The target was an S1-like domain-containing protein from Verrucomicrobiales.

Target sequence: MPKKSSISESDQIIGKAIIIEQLTESIVRASLPNGKIIHAHLPLKIKDKTTLTIGECILVRMNPYDFSRGRIIIDE

Starting nanobody, numbered sequentially along the chain, as is the target: QVQLQESGGGLVQAGSSLRLACAATGSLSDFLRLGWYRQAPGKQRGMVAIIVGQSIRLYADSVKGRFTISRDNAKNTVYLQMNSLKPEDTATYYCHAREYNLDGYTLSSIDYWGQGTQVTVSS

Modelled complex:
Amino acid sequence: MPKKSSISESDQIIGKAIIIEQLTESIVRASLPNGKIIHAHLPLKIKDKTTLTIGECILVRMNPYDFSRGRIIIDE
Amino acid sequence: QVQLQESGGGLVQAGSSLRLACAATGSLSDFLRLGWYRQAPGKQRGMVAIIVGQSIRLYADSVKGRFTISRDNAKNTVYLQMNSLKPEDTATYYCHAREYNLDGYTLSSIDYWGQGTQVTVSS
Repeated sequence: MPKKSSISESDQIIGKAIIIEQLTESIVRASLPNGKIIHAHLPLKIKDKTTLTIGECILVRMNPYDFSRGRIIIDE
Repeated sequence: QVQLQESGGGLVQAGSSLRLACAATGSLSDFLRLGWYRQAPGKQRGMVAIIVGQSIRLYADSVKGRFTISRDNAKNTVYLQMNSLKPEDTATYYCHAREYNLDGYTLSSIDYWGQGTQVTVSS
């Protein structure tokens, strides 16, 4: 089986997702267009307490080997 | 295509408050990222505040706790509430919107800027 290795940002996939639930100050559950549910996280530089709006659209950067997780795009 | 126009700048004394507004031609609700930047004479344009979506806010350390960014999609406007103004806040303030386009896996962006509004804070 291929082993998961570190992936450069040039190999990552970007998708739109809709927030369906906020789990912590930095982690949300969100839905991709194909219906798959992912856990998306805010970057560490967002240290303030943030309440995200259910139904809001975000952009997420994902590892192509693990589509269950993503990083929310803020300032790129 | 969108055009951005700032208002609310002016000359005020230190400790005062101002509220900047940025009105758009075209719908701001389509923009995931909106922001305020500023440029003082002799300095590069720098980020003051950005809002991503409706609720994710990022501030420059120099304004955190004093400035608040907000958006009002019904009024097609983004605001910057500036409290406890200091002389070092003197700058031209620019409204910014970023349009993202995701075509398959290719992400691109277009940046839109306002003309700027002058804020001058005297001691």

All structures and changes in binding described here were predicted by computation, and none was measured.

When the binder took on G53N, its predicted engagement with the target was impaired. G53, in CDR2, had only grazed target E56, and the variant could not be placed reliably. Asparagine may have fitted this spot poorly. The starting nanobody remained the reference.

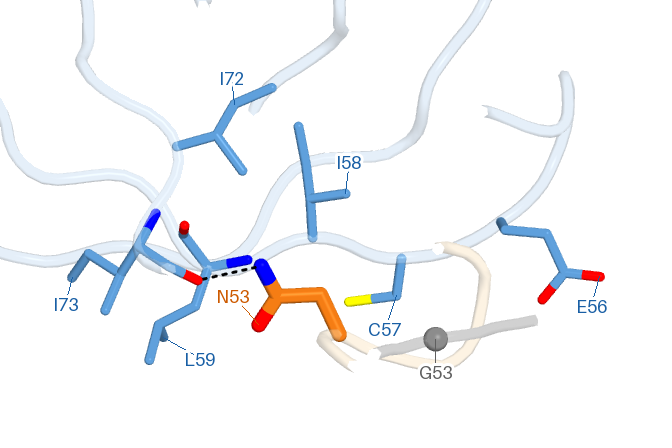
G53N near target E56 and C57, with the old side chain in gray, the new one in orange and target residues in blue. These views use one predicted model apiece and draw its polar contacts as dashes; the text follows the consensus of the predictions, so the two can differ.

The Q54K+L102F+Y105L variant showed poorer predicted binding. In the reference, Q54 of CDR2 lay against target E56 and hydrogen-bonded to it through its own backbone, while in CDR3, L102 covered target I14 and G15 and Y105 met target I13. No dependable arrangement emerged, and the loss could not be assigned to one mutation.

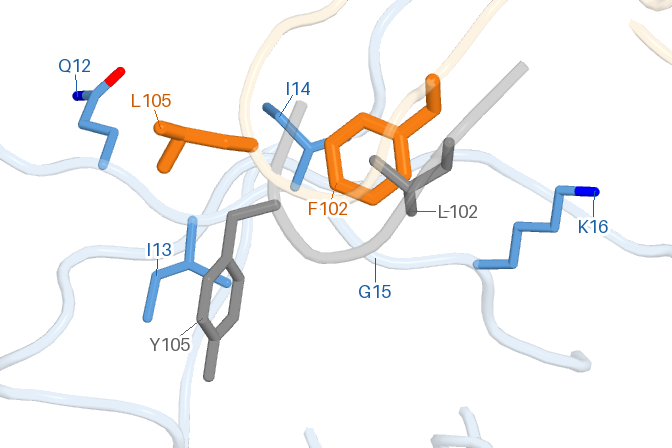
L102F and Y105L beside target residues Q12 to K16.

When we introduced Q54N alone, the prediction was looser binding, with an uncertain binding mode. Asparagine keeps the amide of glutamine but is one methylene shorter, so it may have rested less well against target E56.

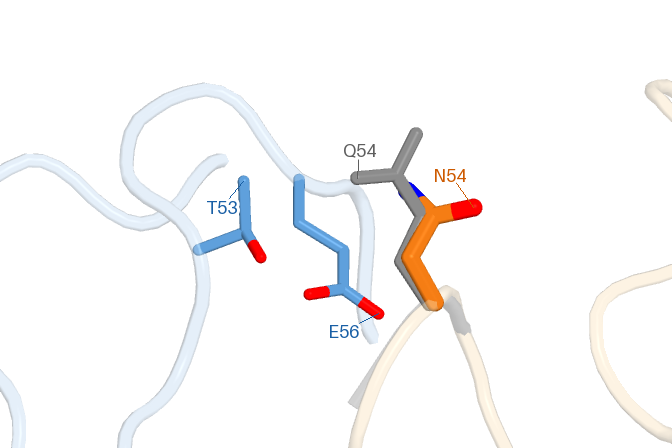
Q54N, laid onto the reference pose, with target T53 and E56.

With Y100S+L102Q, the binder's expected engagement was weakened. Y100 in CDR3 had leaned on target L59 and hydrogen-bonded to the backbone of target E76, and L102 had covered target I14 and G15. The variant's position was unresolved, but exchanging both side chains for polar ones plausibly removed hydrophobic cover from this surface.

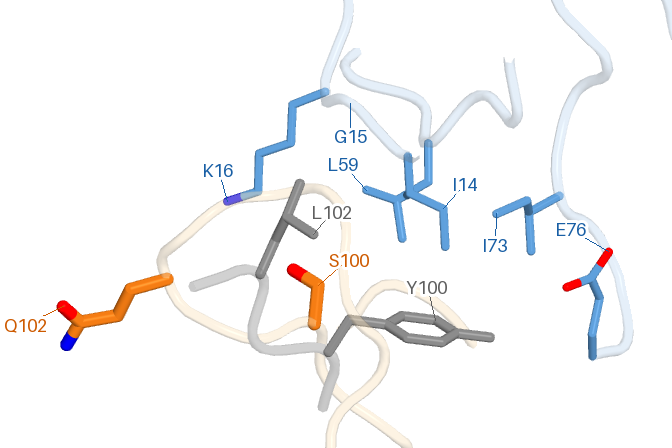
Y100S and L102Q, laid onto the reference pose, with target I14, G15, L59 and E76.

The I50K variant showed poorer computed binding and could not be positioned with confidence. I50, in CDR2, had rested on target I74 and D75. Although lysine might pair with the aspartate, the result suggested that a nonpolar neighbor for target I74 mattered more.

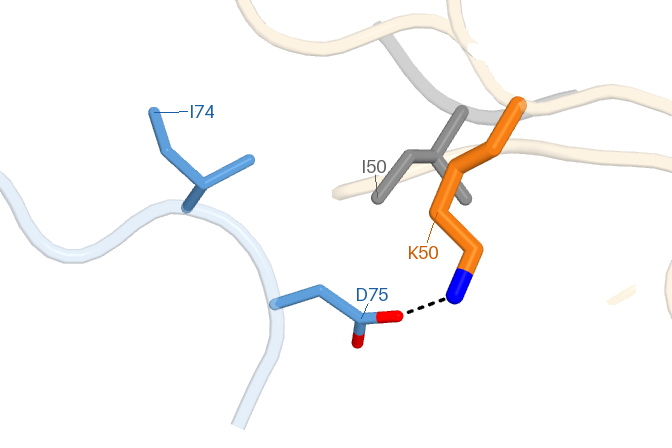
I50K beside target I74 and D75.

Introducing I56S+Y100H+Y105F gave looser predicted binding and no trustworthy model of the complex. I56 of CDR2 had nestled among target L42, L52 and I74, a hydrophobic cluster that serine would fill poorly. The contacts of Y100 with target L59 and E76, and of Y105 with target I13, were also at stake, so the cause remained open.

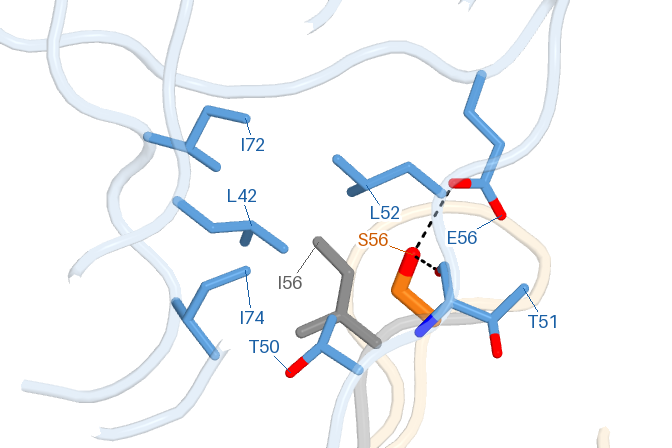
I56S with target residues including L42, L52 and I74.

When the binder took on I56M, its modelled engagement was impaired, and its placement was again doubtful. Methionine is hydrophobic but unbranched and flexible. The cluster of target L42, L52 and I74 therefore seemed to favor the compact shape of isoleucine as well as its nonpolar character.

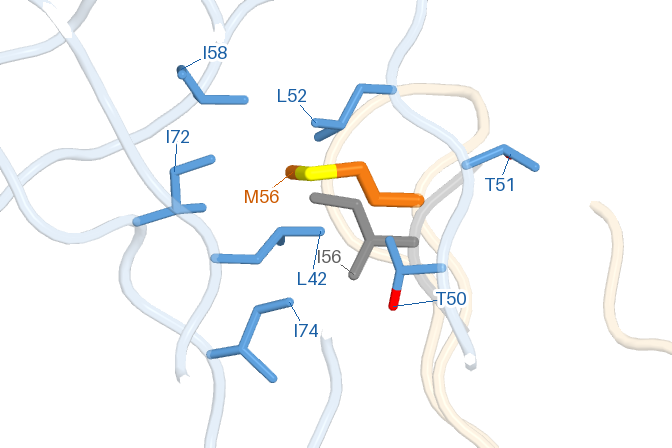
I56M among target L42, L52 and I74.

The D103F variant showed better predicted binding and became the reference. Neither residue at this CDR3 position touched the target consistently, so direct contact did not explain the gain. Elsewhere, in CDR1, F31 settled against target I58 and L59, while binder L32 left target L59, and R33 lost its contact with target D75 and its hydrogen bond to the backbone of target E76. The effect may have been indirect, through loop arrangement.

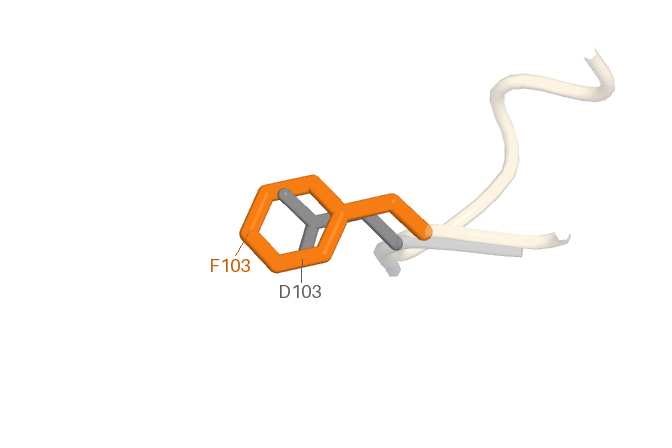
D103F, with no target residue close enough to be drawn.

When we introduced F31L+L102D+G104D, the prediction was much looser binding, without a credible arrangement of the partners. In the new reference, F31 touched target K16, C57, I58 and L59, L102 lay along target I14, G15 and K16, and G104 brushed target I14. Two carboxylates near that isoleucine were a plausible liability, though the smaller side chain at 31 could also have contributed.

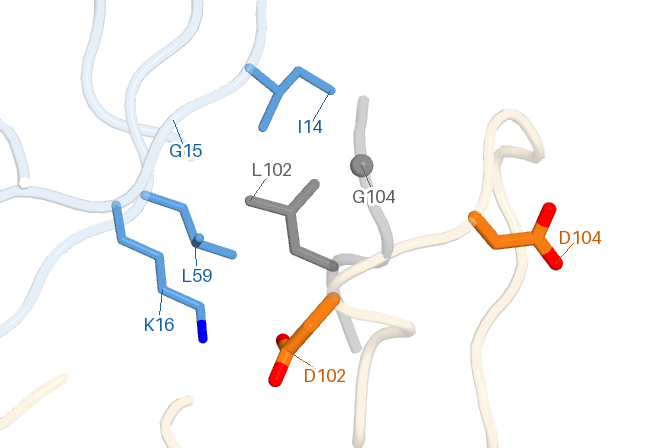
L102D and G104D, laid onto the reference pose, with target I14, G15, K16 and L59.

With R57T+L102I, the binder's predicted engagement was enhanced, and this design became the reference. In CDR2, a glancing contact of R57 with target I46 gave way to equally light contacts of T57 with target K49, T50 and T51. I102 kept only target I14 of leucine's partners.

The binder also shifted on the target. Its L32 returned to target L59, and R33 regained target D75 and hydrogen-bonded to the backbone of target I74, while F31 left target I58 and L59 and Q54 stopped resting against target E56. The benefit may have come from this reseating, and neither mutation could be credited alone.

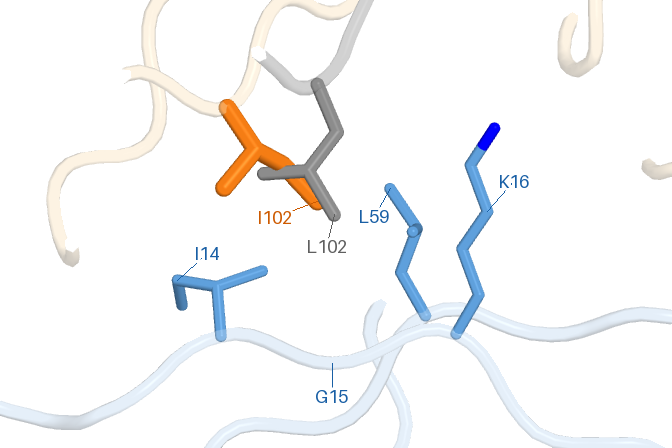
L102I beside target I14, G15, K16 and L59.

The G104Q variant showed better computed binding and replaced the reference. Neither glycine nor glutamine made a lasting contact with the target, so the contacts offered no explanation. Replacing glycine restricts the backbone, which might have steadied CDR3.

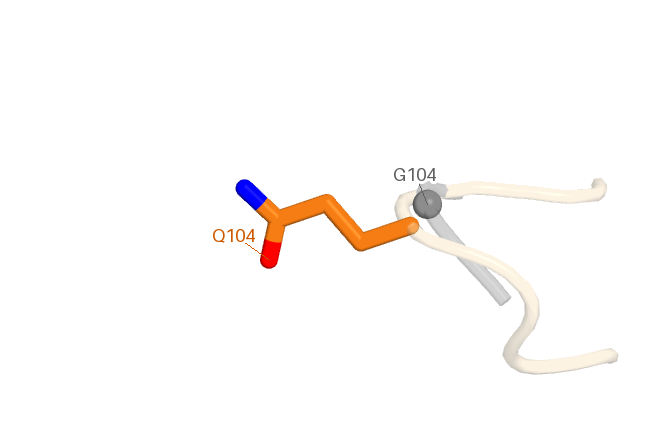
G104Q, with no target residue near enough to be shown.

Introducing Y100F gave looser predicted binding. The ring stayed on target L59 and reached target I73, and R98 of CDR3 came to rest against target E76, but the hydrogen bond from position 100 to the E76 backbone disappeared with the hydroxyl. In this reference, that bond was apparently worth more than the added contacts.

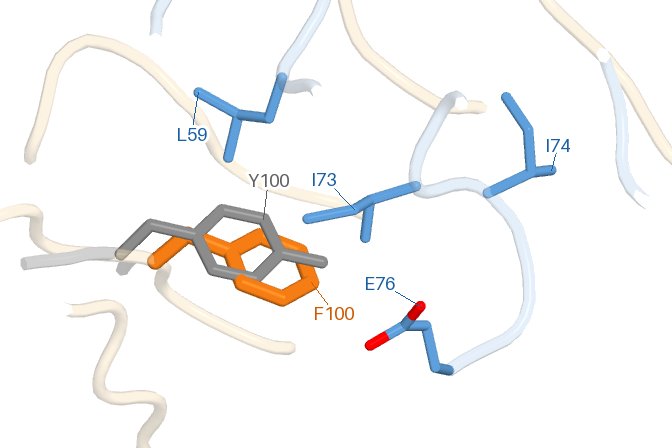
Y100F with target L59, I73, I74 and E76.

When the binder took on R98E, its expected engagement was severely impaired, and no reliable complex was obtained. R98 had hydrogen-bonded to the backbone of target E76. Glutamate cannot donate such a bond, and its negative charge would probably be repelled by the acidic end of the target chain.

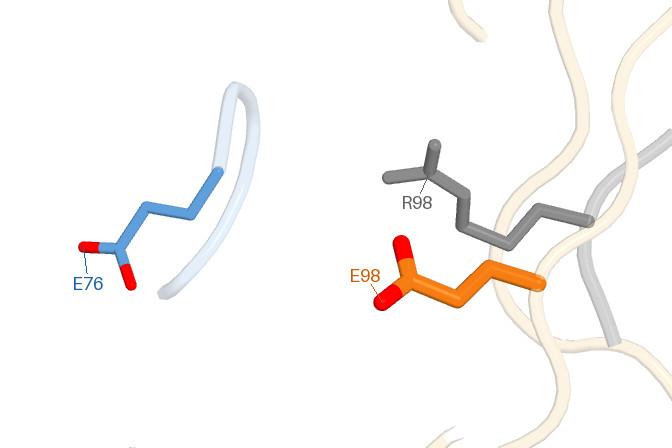
R98E beside target E76.

The Y100V variant showed poorer modelled binding. Valine still touched target L59 but lost the hydrogen bond to the backbone of target E76. As with phenylalanine, nonpolar contact alone seemed insufficient to replace tyrosine in this reference.

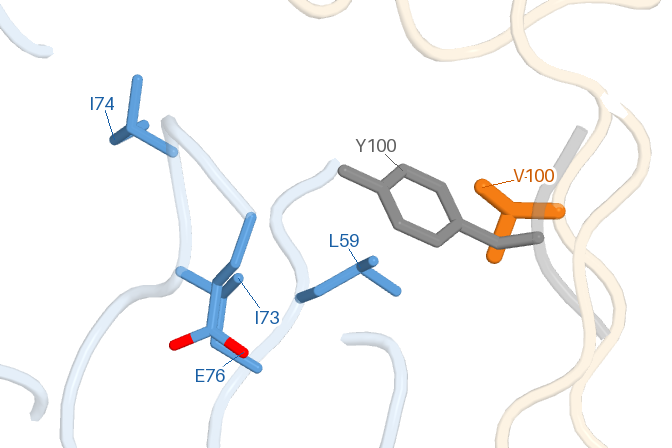
Y100V with target L59, I73, I74 and E76.

When we introduced F31I+G53S+Y100F, the prediction was tighter binding, and the design became the reference. Position 31 had no persistent target contact before or after. Where G53 had merely skimmed target E56, S53 hydrogen-bonded to it and to the backbone of target C57, and fitted against both. F100 gave up the bond to target E76 but lay against target I14 as well as L59.

Since Y100F alone had been unfavorable, the gain presumably depended on its companions. The new serine bonds were the most evident explanation, although G53S was not tested separately.

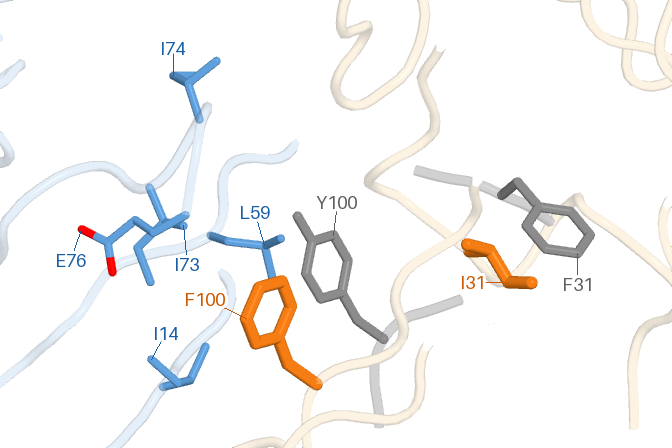
Y100F and F31I with target residues including I14, L59 and E76.

With N101R, the binder's predicted engagement was greatly weakened. N101 in CDR3 had lightly touched target I14, whereas arginine found no stable partner and the binder moved. S53 no longer sat against target E56 and C57, and binder I56 traded target E56 for L42 and I74. Framework K64 gained a salt bridge with target D48, which apparently did not offset the disturbance in CDR2.

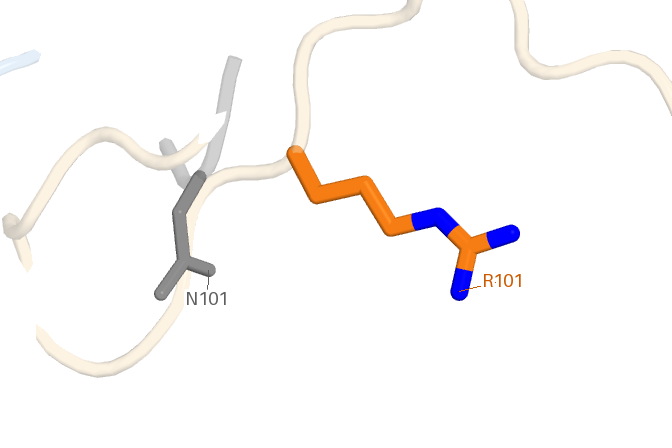
N101R, with the reference binder laid onto the new pose and no target residue close enough to be drawn.

The N101R+L107K variant showed essentially unchanged predicted binding, and the reference was kept. R101 grazed target I14 as asparagine had, while K107 in CDR3 exchanged leucine's contacts with target Q12, I13 and I14 for one with target S10. The penalty of N101R thus depended on context, and the contacts did not reveal why L107K offset it.

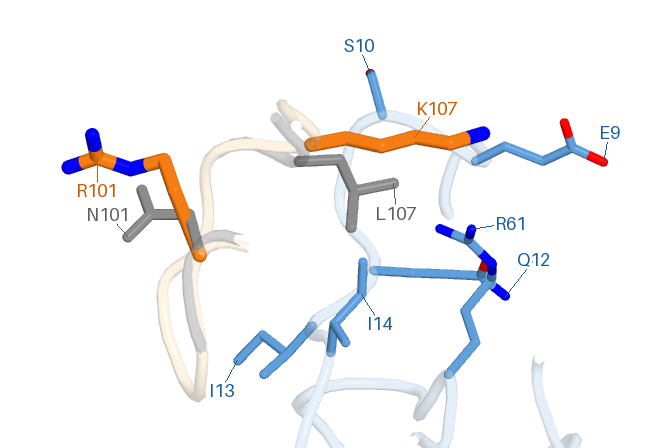
L107K and N101R with target residues including S10, Q12, I13 and I14.

Introducing S53A+S55A+F103W gave far looser computed binding. In the reference, F103 now lay against target G15, L32, P33 and M62, with a backbone-to-backbone hydrogen bond to target I14. Tryptophan kept most of this, exchanging target L32 for K16. In CDR2, however, A53 retained only nonpolar contact with target C57, and A55 lost serine's hydrogen bonds to target E56.

The backbone of Q54 also released target E56, that of T57 released target T50, and binder L32 left target C57. In return, R33 bonded to the backbone of target D75 and V52 reached target L59. Collapse of the CDR2 hydrogen bonds was the likeliest cause, though tryptophan could not be excluded.

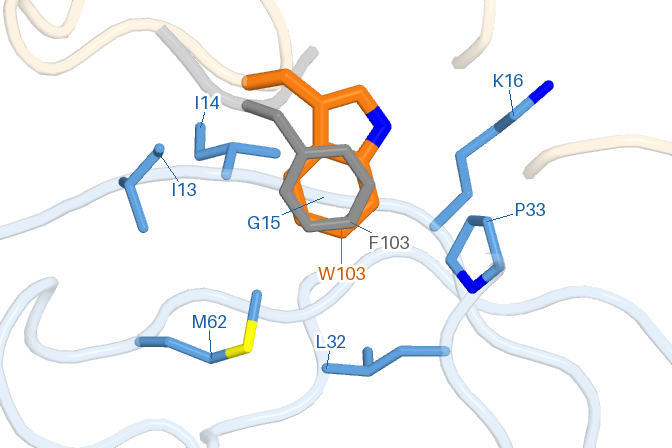
F103W with target residues including I14, G15, K16, L32, P33 and M62.

When the binder took on S53T+F103N+L107I, its predicted engagement was strongly impaired, and its location on the target became uncertain. Threonine kept a hydroxyl but may have crowded target E56 and C57. Asparagine removed the ring from target G15, L32, P33 and M62, and isoleucine changed the shape presented to target Q12, I13 and I14. Their effects could not be separated.

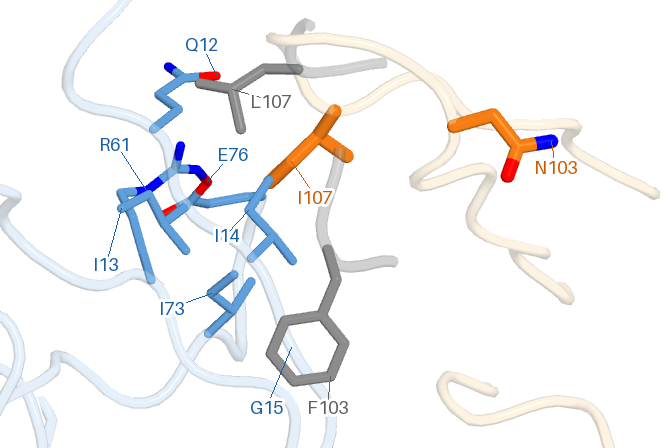
L107I and F103N with target residues including Q12, I13, I14 and G15.

The best design overall was the reference established by F31I+G53S+Y100F. It carried F31I+G53S+R57T+Y100F+L102I+D103F+G104Q, had a confidently modelled interface and was predicted to bind far better than the starting nanobody.

Final sequence: QVQLQESGGGLVQAGSSLRLACAATGSLSDILRLGWYRQAPGKQRGMVAIIVSQSITLYADSVKGRFTISRDNAKNTVYLQMNSLKPEDTATYYCHAREFNIFQYTLSSIDYWGQGTQVTVSS

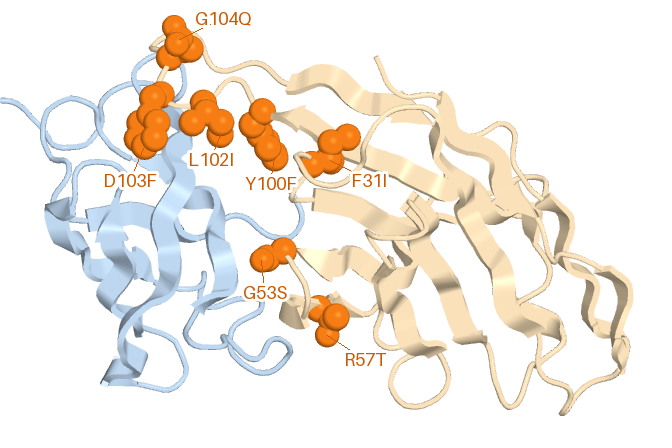
The final complex, with the target in pale blue, the binder in pale orange and the side chains that differ from the start as orange spheres.

The predictions favored a largely hydrophobic CDR3 along target Q12 to K16. Binder F100 bridged target I14 and L59, I102 followed target I14 to K16, F103 reached target L32, P33 and M62, and Y105 and L107 covered target I13. Branched nonpolar residues suited the other contacts, with binder L32 on target C57 and L59, I50, V52 and L58 around target I74, and I56 on target L52.

The favored polar contacts were small hydroxyl side chains at binder 53 and 55 for target E56, and arginines at binder 33 and 98 for the target backbone at I74 and E76. The backbone of binder T57 bonded to target T50, and framework D61 formed a salt bridge with target K49.

The predictions argued against glutamate at binder 98, lysine at 50, methionine at 56, asparagine at 53 or 54, and combinations that removed the CDR2 hydroxyls or put polar residues at 102 or 103. Removing the hydroxyl at 100 or placing arginine at 101 was disfavored alone and tolerated only alongside other mutations.